# A minibinder against the UPF0102 protein HMPREF9144_0861

A proline flanked by leucine and phenylalanine marks the hydrophobic tail of our target, the UPF0102 protein HMPREF9144_0861. Nearby lie a helix and several acidic loop residues.

Target sequence: MGKKPYLCGTIRTDKLFTFIFQQPIISNSMALHNETGKWGEQIACEYLMREGYRIVERDWKYGQRDIDIVAIENDVYIFVEVKTRRNERFANADTAVTPQKIRSISIAANAYIKGHCLDREIRFDIITIVGMPDKYEIRHVKDAFLPFI

Starting binder, 74 residues: MSAEIRTFEIGGYLIQLQQSPEVVEVLRRYIEVIQSPNPDPEEARRLRRQLYKLDDFSYIIVLTLRRLARKARQ

Predicted structure:
């Protein structure tokens, strides 16, 4: 019997779904050939820095839950889930984050907010890396989902 | 009846929350304050602190509601 029942919310957004292909193909041949195990997250971090974001956390853990990246854009804290897909066909069928994953991210983000006494606007993004470490595309969906617990 | 699904509307968004009746009532008041044309900042802070005492997971909800209220004013 762990904690009390968590707060649970379902939120829809009217105008926040935008598929943005900021850079169709980004190649980094040296890093990609090493197969380091988190190649997609490294690519996402480099992309965010190029786009002007400041990275404040990578692989931030809360128990068995994690947040892949925490970044800041214009004083907004952005919790980023990174997904890696082999090709466009899989990316279209599998771009959504499952409800279970959204809940996991939301619980971790709540702990981050509490522990850092965060009093700033927050946002949740999905970055999908489509392809292979030596040849990939980056998809960045801003404001991709609202949290629920 | 420790947890009920309640639907709230803020800024054109529908939000479903499963909370105790006590938390639901404080949330309802908080949403009214932050959507007010002239939000009382002291009342908003008081209600926020009350939510934090009632539920450890209210931190993310408070910031989410503030974002939704801000976007609705635009």
């Amino acid at each position: 019997m762990g904690k009390k029942p968590y707060l649970c919310g379902t939120i829809r957004t009217d105008k926040l779904f935008t598929f943005i292909f900021q850079q169709p193909i980004i190649s980094n041949s040296m890093a990609l050939h090493n197969e380091t195990g988190k190649w997609g997250e490294q690519i996402a971090c480099e992309y965010l820095m190029r786009e002007g974001y400041r990275i404040v956390e990578r692989d931030w853990k809360y128990g068995q839950r994690d947040i892949d990246i925490v970044a800041i854009e214009n004083d907004v804290y952005i919790f980023v889930e990174v997904k890696t897909r082999r090709n466009e066909r899989f990316a279209n069928a599998d771009t959504a984050v499952t409800p279970q994953k959204i809940r996991s991210i939301s619980i971790a983000a709540n702990a981050y907010i509490k522990g850092h006494c965060l009093d700033r606007e927050i946002r949740f993004d999905i970055i999908t890396i489509v392809g292979m470490p030596d040849k990939y595309e980056i998809r960045h969906v801003k404001d991709a989902f609202l949290p629920f617990i | 009846m420790s947890a009920e699904i309640r639907t709230f509307e803020i800024g054109g968004y529908l939000i479903q929350l499963q909370q105790s009746p006590e938390v639901v009532e404080v949330l309802r008041r908080y949403i009214e304050v932050i959507q007010s044309p002239n939000p009382d900042p002291e009342e908003a802070r008081r209600l926020r602190r009350q939510l934090y005492k009632l539920d450890d997971f209210s931190y993310i909800i408070v910031l989410t509601l503030r974002r939704l209220a801000r976007k609705a004013r635009q």

Every structure here is a model, and every verdict on binding is a prediction drawn from it, not a measurement.

The binder's third helix sets I60, L63 and T64 against target I113, I122 and P147, then runs on to form salt bridges with target D119, E121 and D143. Each step is compared with the parent sequence, the best design so far.

## I5V

Can you tell me whether I5V improves or worsens predicted binding? Neither; it looks neutral. This first-strand position makes no lasting contact as isoleucine or valine. Although the pose shifts, the parent sequence stays.

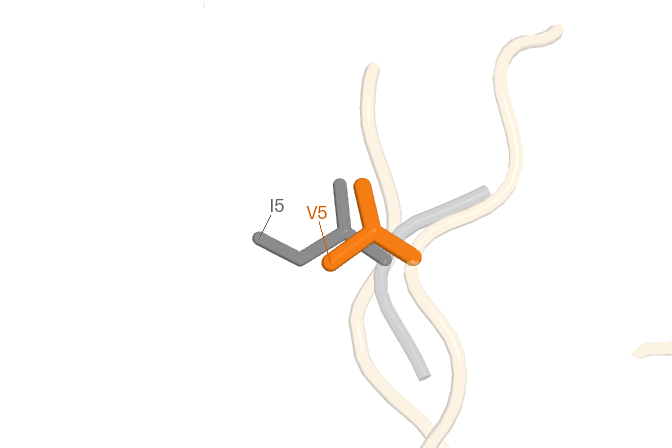
I5V, with no target residue near enough to draw; close-ups show old side chains gray, new ones orange and target residues blue. Here and below, any dashes link polar atoms that lie close in one sampled model; the text counts only contacts that most of the models share.

## Q16S+Q19R+R48H+R66K

Following Q16S+Q19R+R48H+R66K, how does the binder compare with the parent sequence? It is predicted to bind comparably. In the second strand, position 16 gives up a glancing contact and 19 still has none. The pose shifts, and H48 in the second helix loses arginine's salt bridge to target D119, while K66 retains its own. That remaining positive charge may suffice. Nothing is kept.

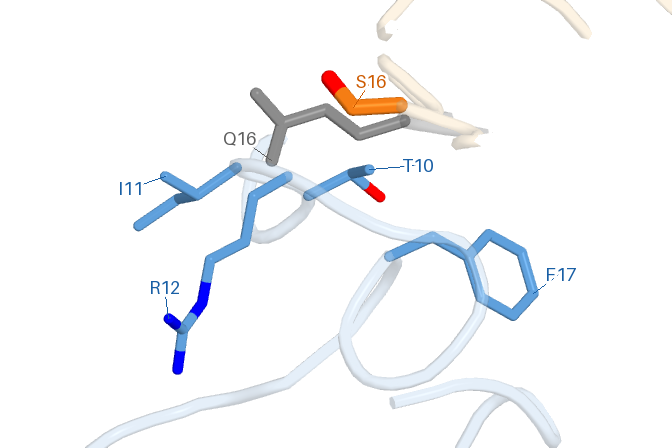
Q16S beside target T10, I11, R12 and F17.

## Y13R+K53Q+V62A+T64A

Might Y13R+K53Q+V62A+T64A make this a weaker binder? Not weaker; stronger, the model predicts. Binder T64 rested on target P147, whereas A64 also reaches I122, and a small nonpolar side chain may fit this hydrophobic spot better. R13 only grazes target L146, where tyrosine nestled, and positions 53 and 62 make no lasting contact.

As the pose shifts, binder I15 and L17 meet target I149, and Y52 meets target K114, though backbone hydrogen bonds to target N110 are lost. No single swap can claim the credit, and all four enter the parent sequence.

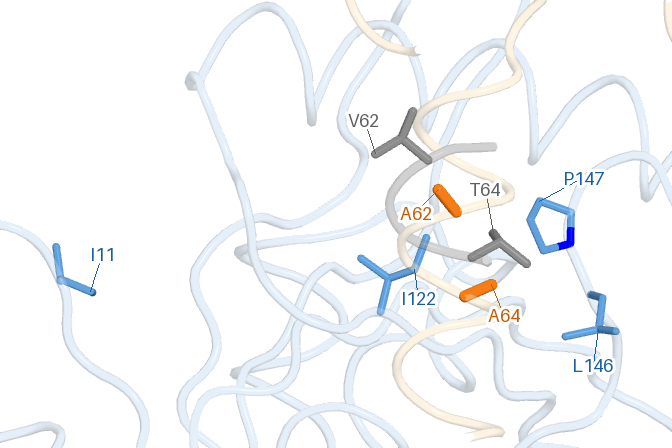
T64A and V62A with target I11, I122, L146 and P147.

## R66E+R70A+K71R

Gain, loss or no change from R66E+R70A+K71R? A predicted loss. E66 gives up arginine's contacts with target D119 and E121, and A70 forfeits a salt bridge to E121. R71 preserves the bridge to target D143. Removing positive charge and adding negative charge beside an acidic patch is the likely cost, and the swaps are dropped.

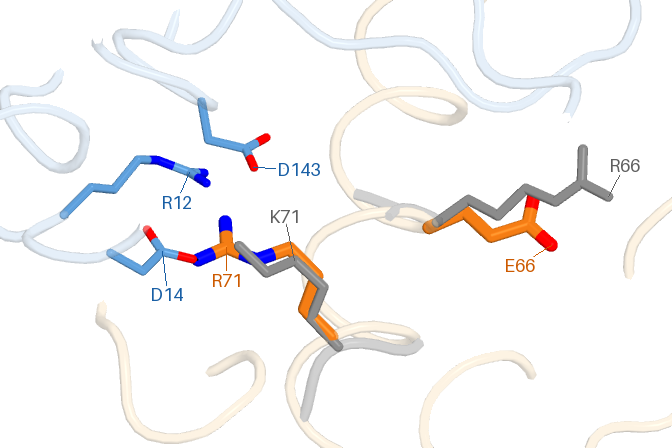
K71R and R66E with target R12, D14 and D143.

## F57Y+Y59L+L63Y

Does F57Y+Y59L+L63Y weaken or strengthen binding? Neither; the prediction holds steady. Binder Y59 hydrogen-bonded to target D119 and the backbone of L118. Leucine cannot, but Y63 takes over those bonds while keeping its hydrophobic contacts, so one tyrosine may compensate for the other. In the binder's loop, Y57 trades contact with target F148 for others, including a hydrogen bond to R103. The parent sequence stands.

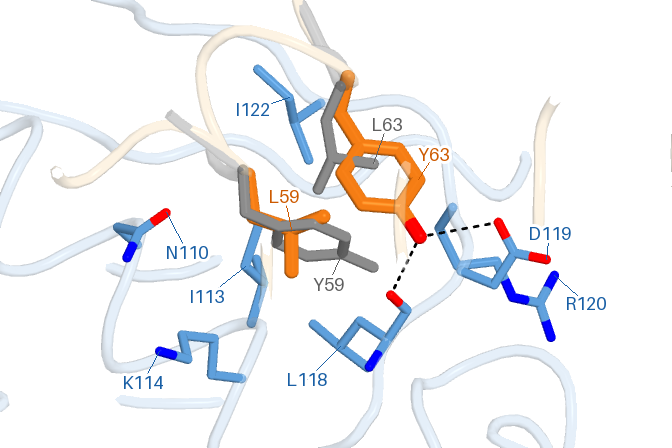
L63Y and Y59L with target N110, I113, L118, D119 and I122.

## I15L+R48H+L54Y

Honestly, is I15L+R48H+L54Y bad news? Yes, predicted binding suffers. Binder position 15 moves from target I149 to L146, and position 48 exchanges its salt bridge with target D119 for a hydrogen bond. Y54 gains a backbone hydrogen bond to target K114, but binder I60 loses touch with target A109 and I122. Since R48H appeared in a neutral set earlier, looser central packing seems the likelier cause. We keep none of these.

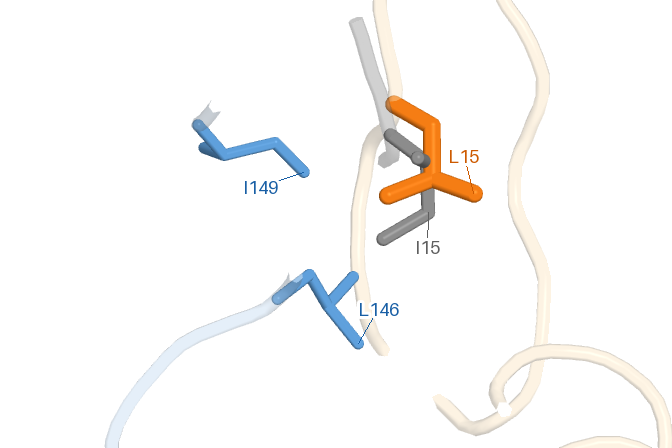
I15L beside target L146 and I149.

## Y52H+F57Y+A64P

Can you tell whether Y52H+F57Y+A64P helps or hurts? It hurts predicted binding. H52 lets go of target K114, while Y57 keeps phenylalanine's partners. P64 adds a contact with target L146, but proline lacks the amide hydrogen a helix needs and may distort the binder's third helix. That suspicion is not tested separately, and the set is discarded.

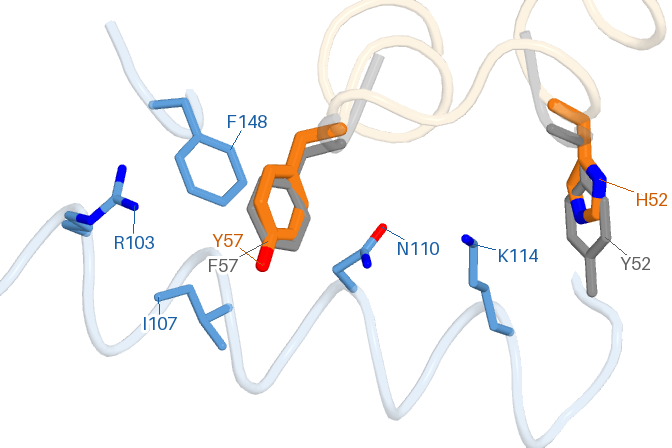
F57Y and Y52H with target R103, I107, N110, K114 and F148.

## R45S

After R45S, how does the binder measure up to the parent sequence? About equally, by prediction. This second-helix arginine only brushes target D119, so serine probably has little to lose. Binder D56 gains backbone hydrogen bonds to target N110 and K114 without changing the verdict. The swap is not kept.

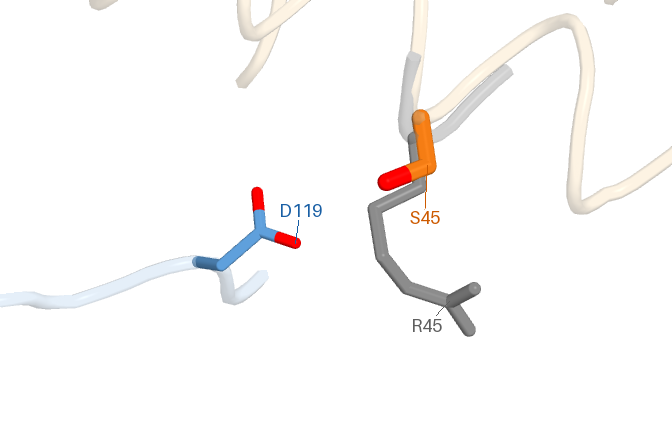
R45S beside target D119.

## R13G+F57M+Y59T+L63A

Would you expect R13G+F57M+Y59T+L63A to weaken the binder? Yes, it is predicted to be weaker. G13 loses a faint contact, and M57 leaves target F148. T59 cannot make tyrosine's hydrogen bonds to target L118 and D119, and this time position 63 offers no substitute. Alanine there retains target I122 but loses I113 and D119. Shrinking these central side chains probably underfills the interface, and the parent sequence remains.

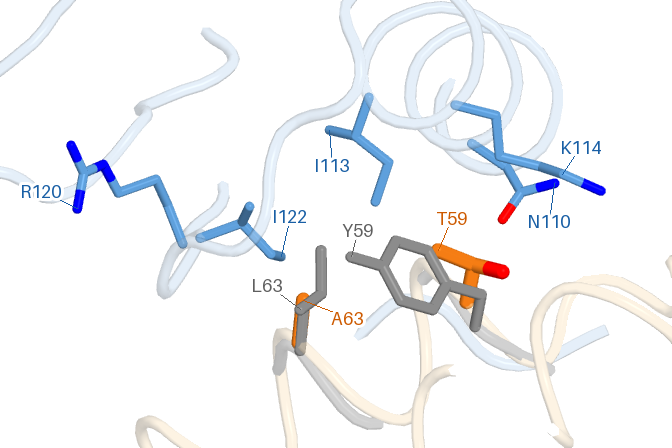
L63A and Y59T with target N110, I113, K114, R120 and I122.

## L68R

Gain, loss or no change from L68R? A loss, in the model. Arginine still touches target L146 and adds a salt bridge to D143, but binder K71 loses its own bridge to that aspartate, and I15 leaves target I149. The swap seems merely to relocate a bridge while taking a hydrophobic partner from L146. Leucine stays.

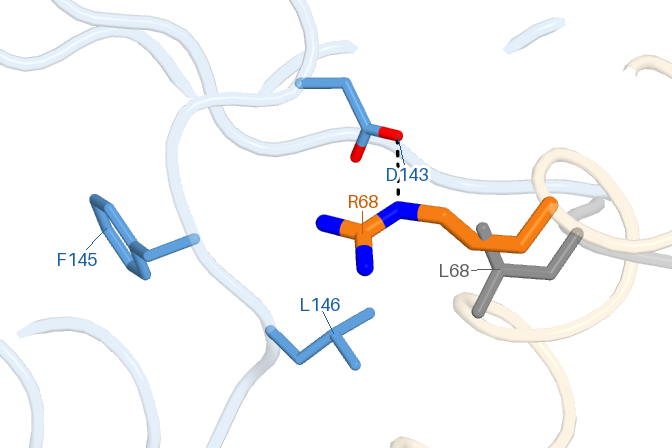
L68R with target D143, F145 and L146.

## R66L

Does R66L weaken or strengthen predicted binding? It strengthens it. Leucine gives up the hydrogen bond to the backbone of target D119 but still lies against E121, perhaps along its nonpolar stem. Binder D56 gains backbone hydrogen bonds to target N110 and K114, yet these also appeared with R45S and L68R, so the contacts do not fully explain the gain. R66L joins the parent sequence.

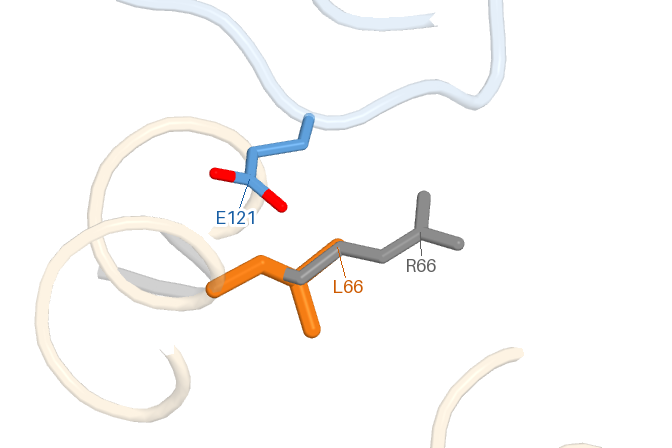
R66L beside target E121.

## I15F+R48N+L66I

Frankly, is I15F+R48N+L66I bad news? Yes, predicted binding falls sharply. The model finds no reliable placement for the binder, so there are no new contacts to read. The swaps put a bulky ring where isoleucine met target I149, remove the charge paired with target D119, and place a beta-branched residue against target E121. Any could contribute, and none is kept.

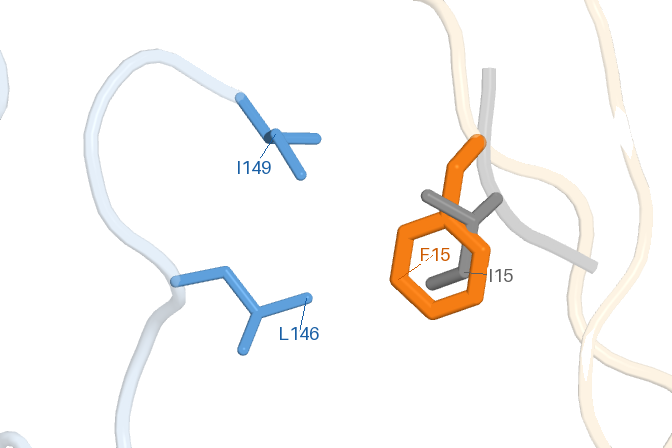
I15F with target L146 and I149.

## L17A+I60V+R70K

Can you say whether L17A+I60V+R70K improves or worsens binding? It worsens the prediction. The pose shifts, and A17 loses target I149. V60 keeps target N110, I113 and P147 but no longer reaches A109, I122 or F148. K70 preserves the salt bridge to target E121, so the shortened hydrophobic side chains are the likelier cause. The parent sequence is unchanged.

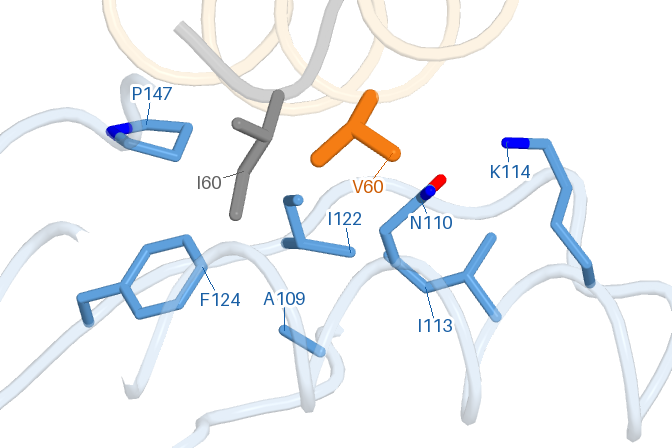
I60V among target A109, N110, I113, I122 and P147.

## I10V+L14R+V24L

With I10V+L14R+V24L, how does the binder compare with the parent sequence? It is predicted to bind better. These positions, in the two strands and first helix, have no lasting target contact before or after. Binder R67 gains contact with target I122 and loses a salt bridge to E121, which does not clearly account for the result. An effect through the binder's own fold is possible. All three are carried forward.

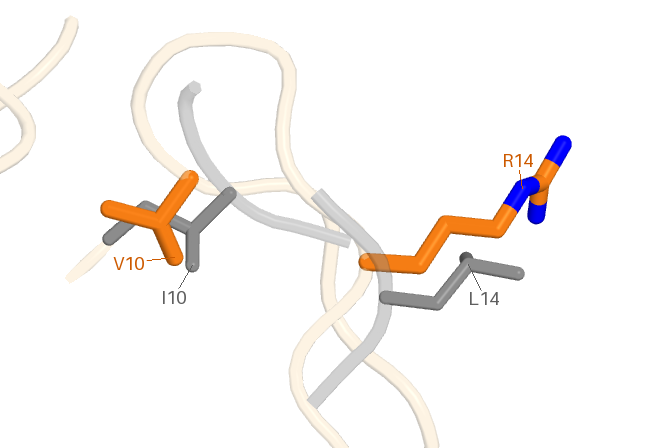
I10V and L14R, with no target residue near enough to draw.

## Y52L

I wonder, does Y52L make this a weaker binder? Not weaker, just equivalent in the model. Tyrosine lies against target Y6, L7 and K114, while leucine only skims K114. Those ring contacts apparently contribute little, though tyrosine stays in the parent sequence.

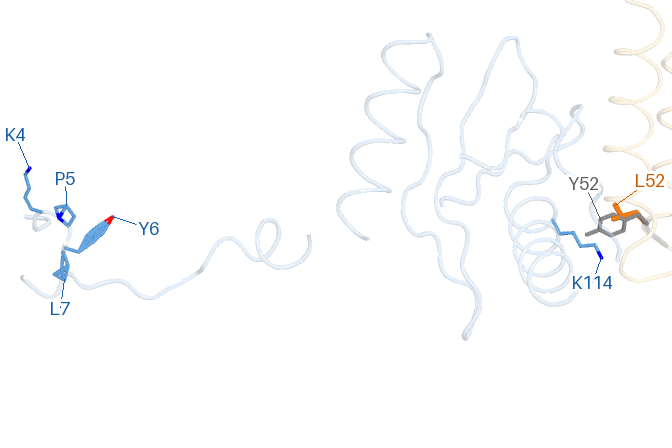
Y52L with target Y6, L7 and K114.

## Y52A+F57G+I61A+R67A

Gain, loss or no change from Y52A+F57G+I61A+R67A? A computed loss. A52 loses tyrosine's contacts, G57 scarcely reaches target F148, and A61 leaves it. A67 gives up the salt bridge to target D143, although it also removes a positive charge near target R123. Stripping so much side chain probably costs both packing and charge pairing, and the swaps are rejected.

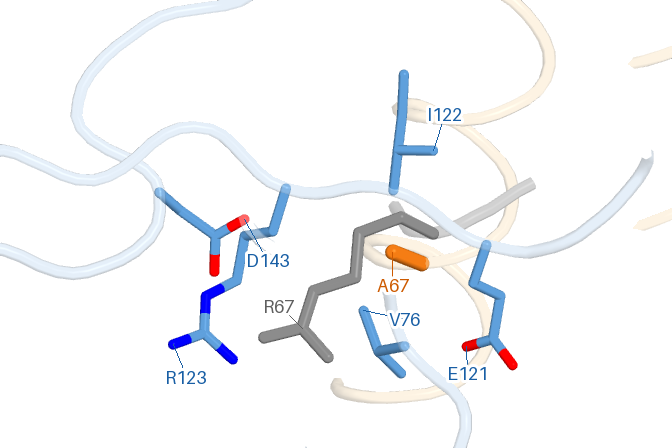
R67A with target E121, I122, R123 and D143.

## What this target wants

The best design carries Y13R+K53Q+V62A+T64A, R66L and I10V+L14R+V24L. It is predicted to bind far better than the start, with a confidently modeled interface.

Final binder: MSAEIRTFEVGGRRIQLQQSPEVLEVLRRYIEVIQSPNPDPEEARRLRRQLYQLDDFSYIIALALLRLARKARQ

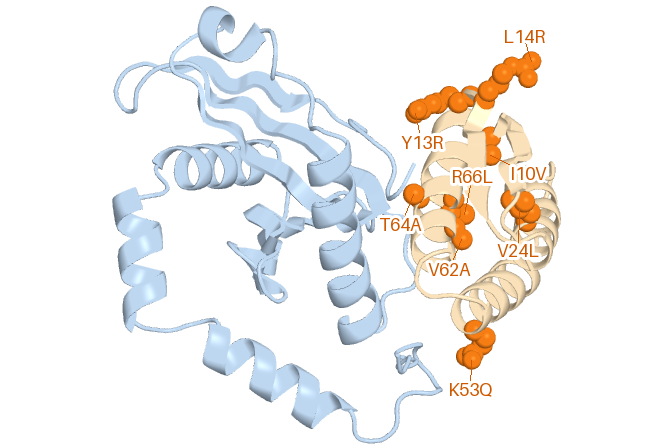
The final complex, with the target pale blue, the binder pale orange and side chains that differ from the start as orange spheres.

The predictions favor a well-filled hydrophobic center. Binder I60 spans target A109, I113, I122, P147 and F148, flanked by a large side chain at 63 and a small one at 64. Binder F57, I61, L68 and L17 cover the target's tail. A tyrosine at 59, or possibly 63, supplies hydrogen bonds to target L118 and D119.

At the acidic rim, the predictions favor positive side chains at binder 48, 67, 70 and 71, paired with target D119, E121 and D143, but leucine over arginine at 66. Positions 5 and 45 tolerate the swaps tried, as does 52 with leucine.

The predictions disfavor arginine at binder 68. Less certainly, because these swaps come in groups, they argue against shrinking the central side chains, proline at 64, negative charge at 66 and replacing isoleucine at 15.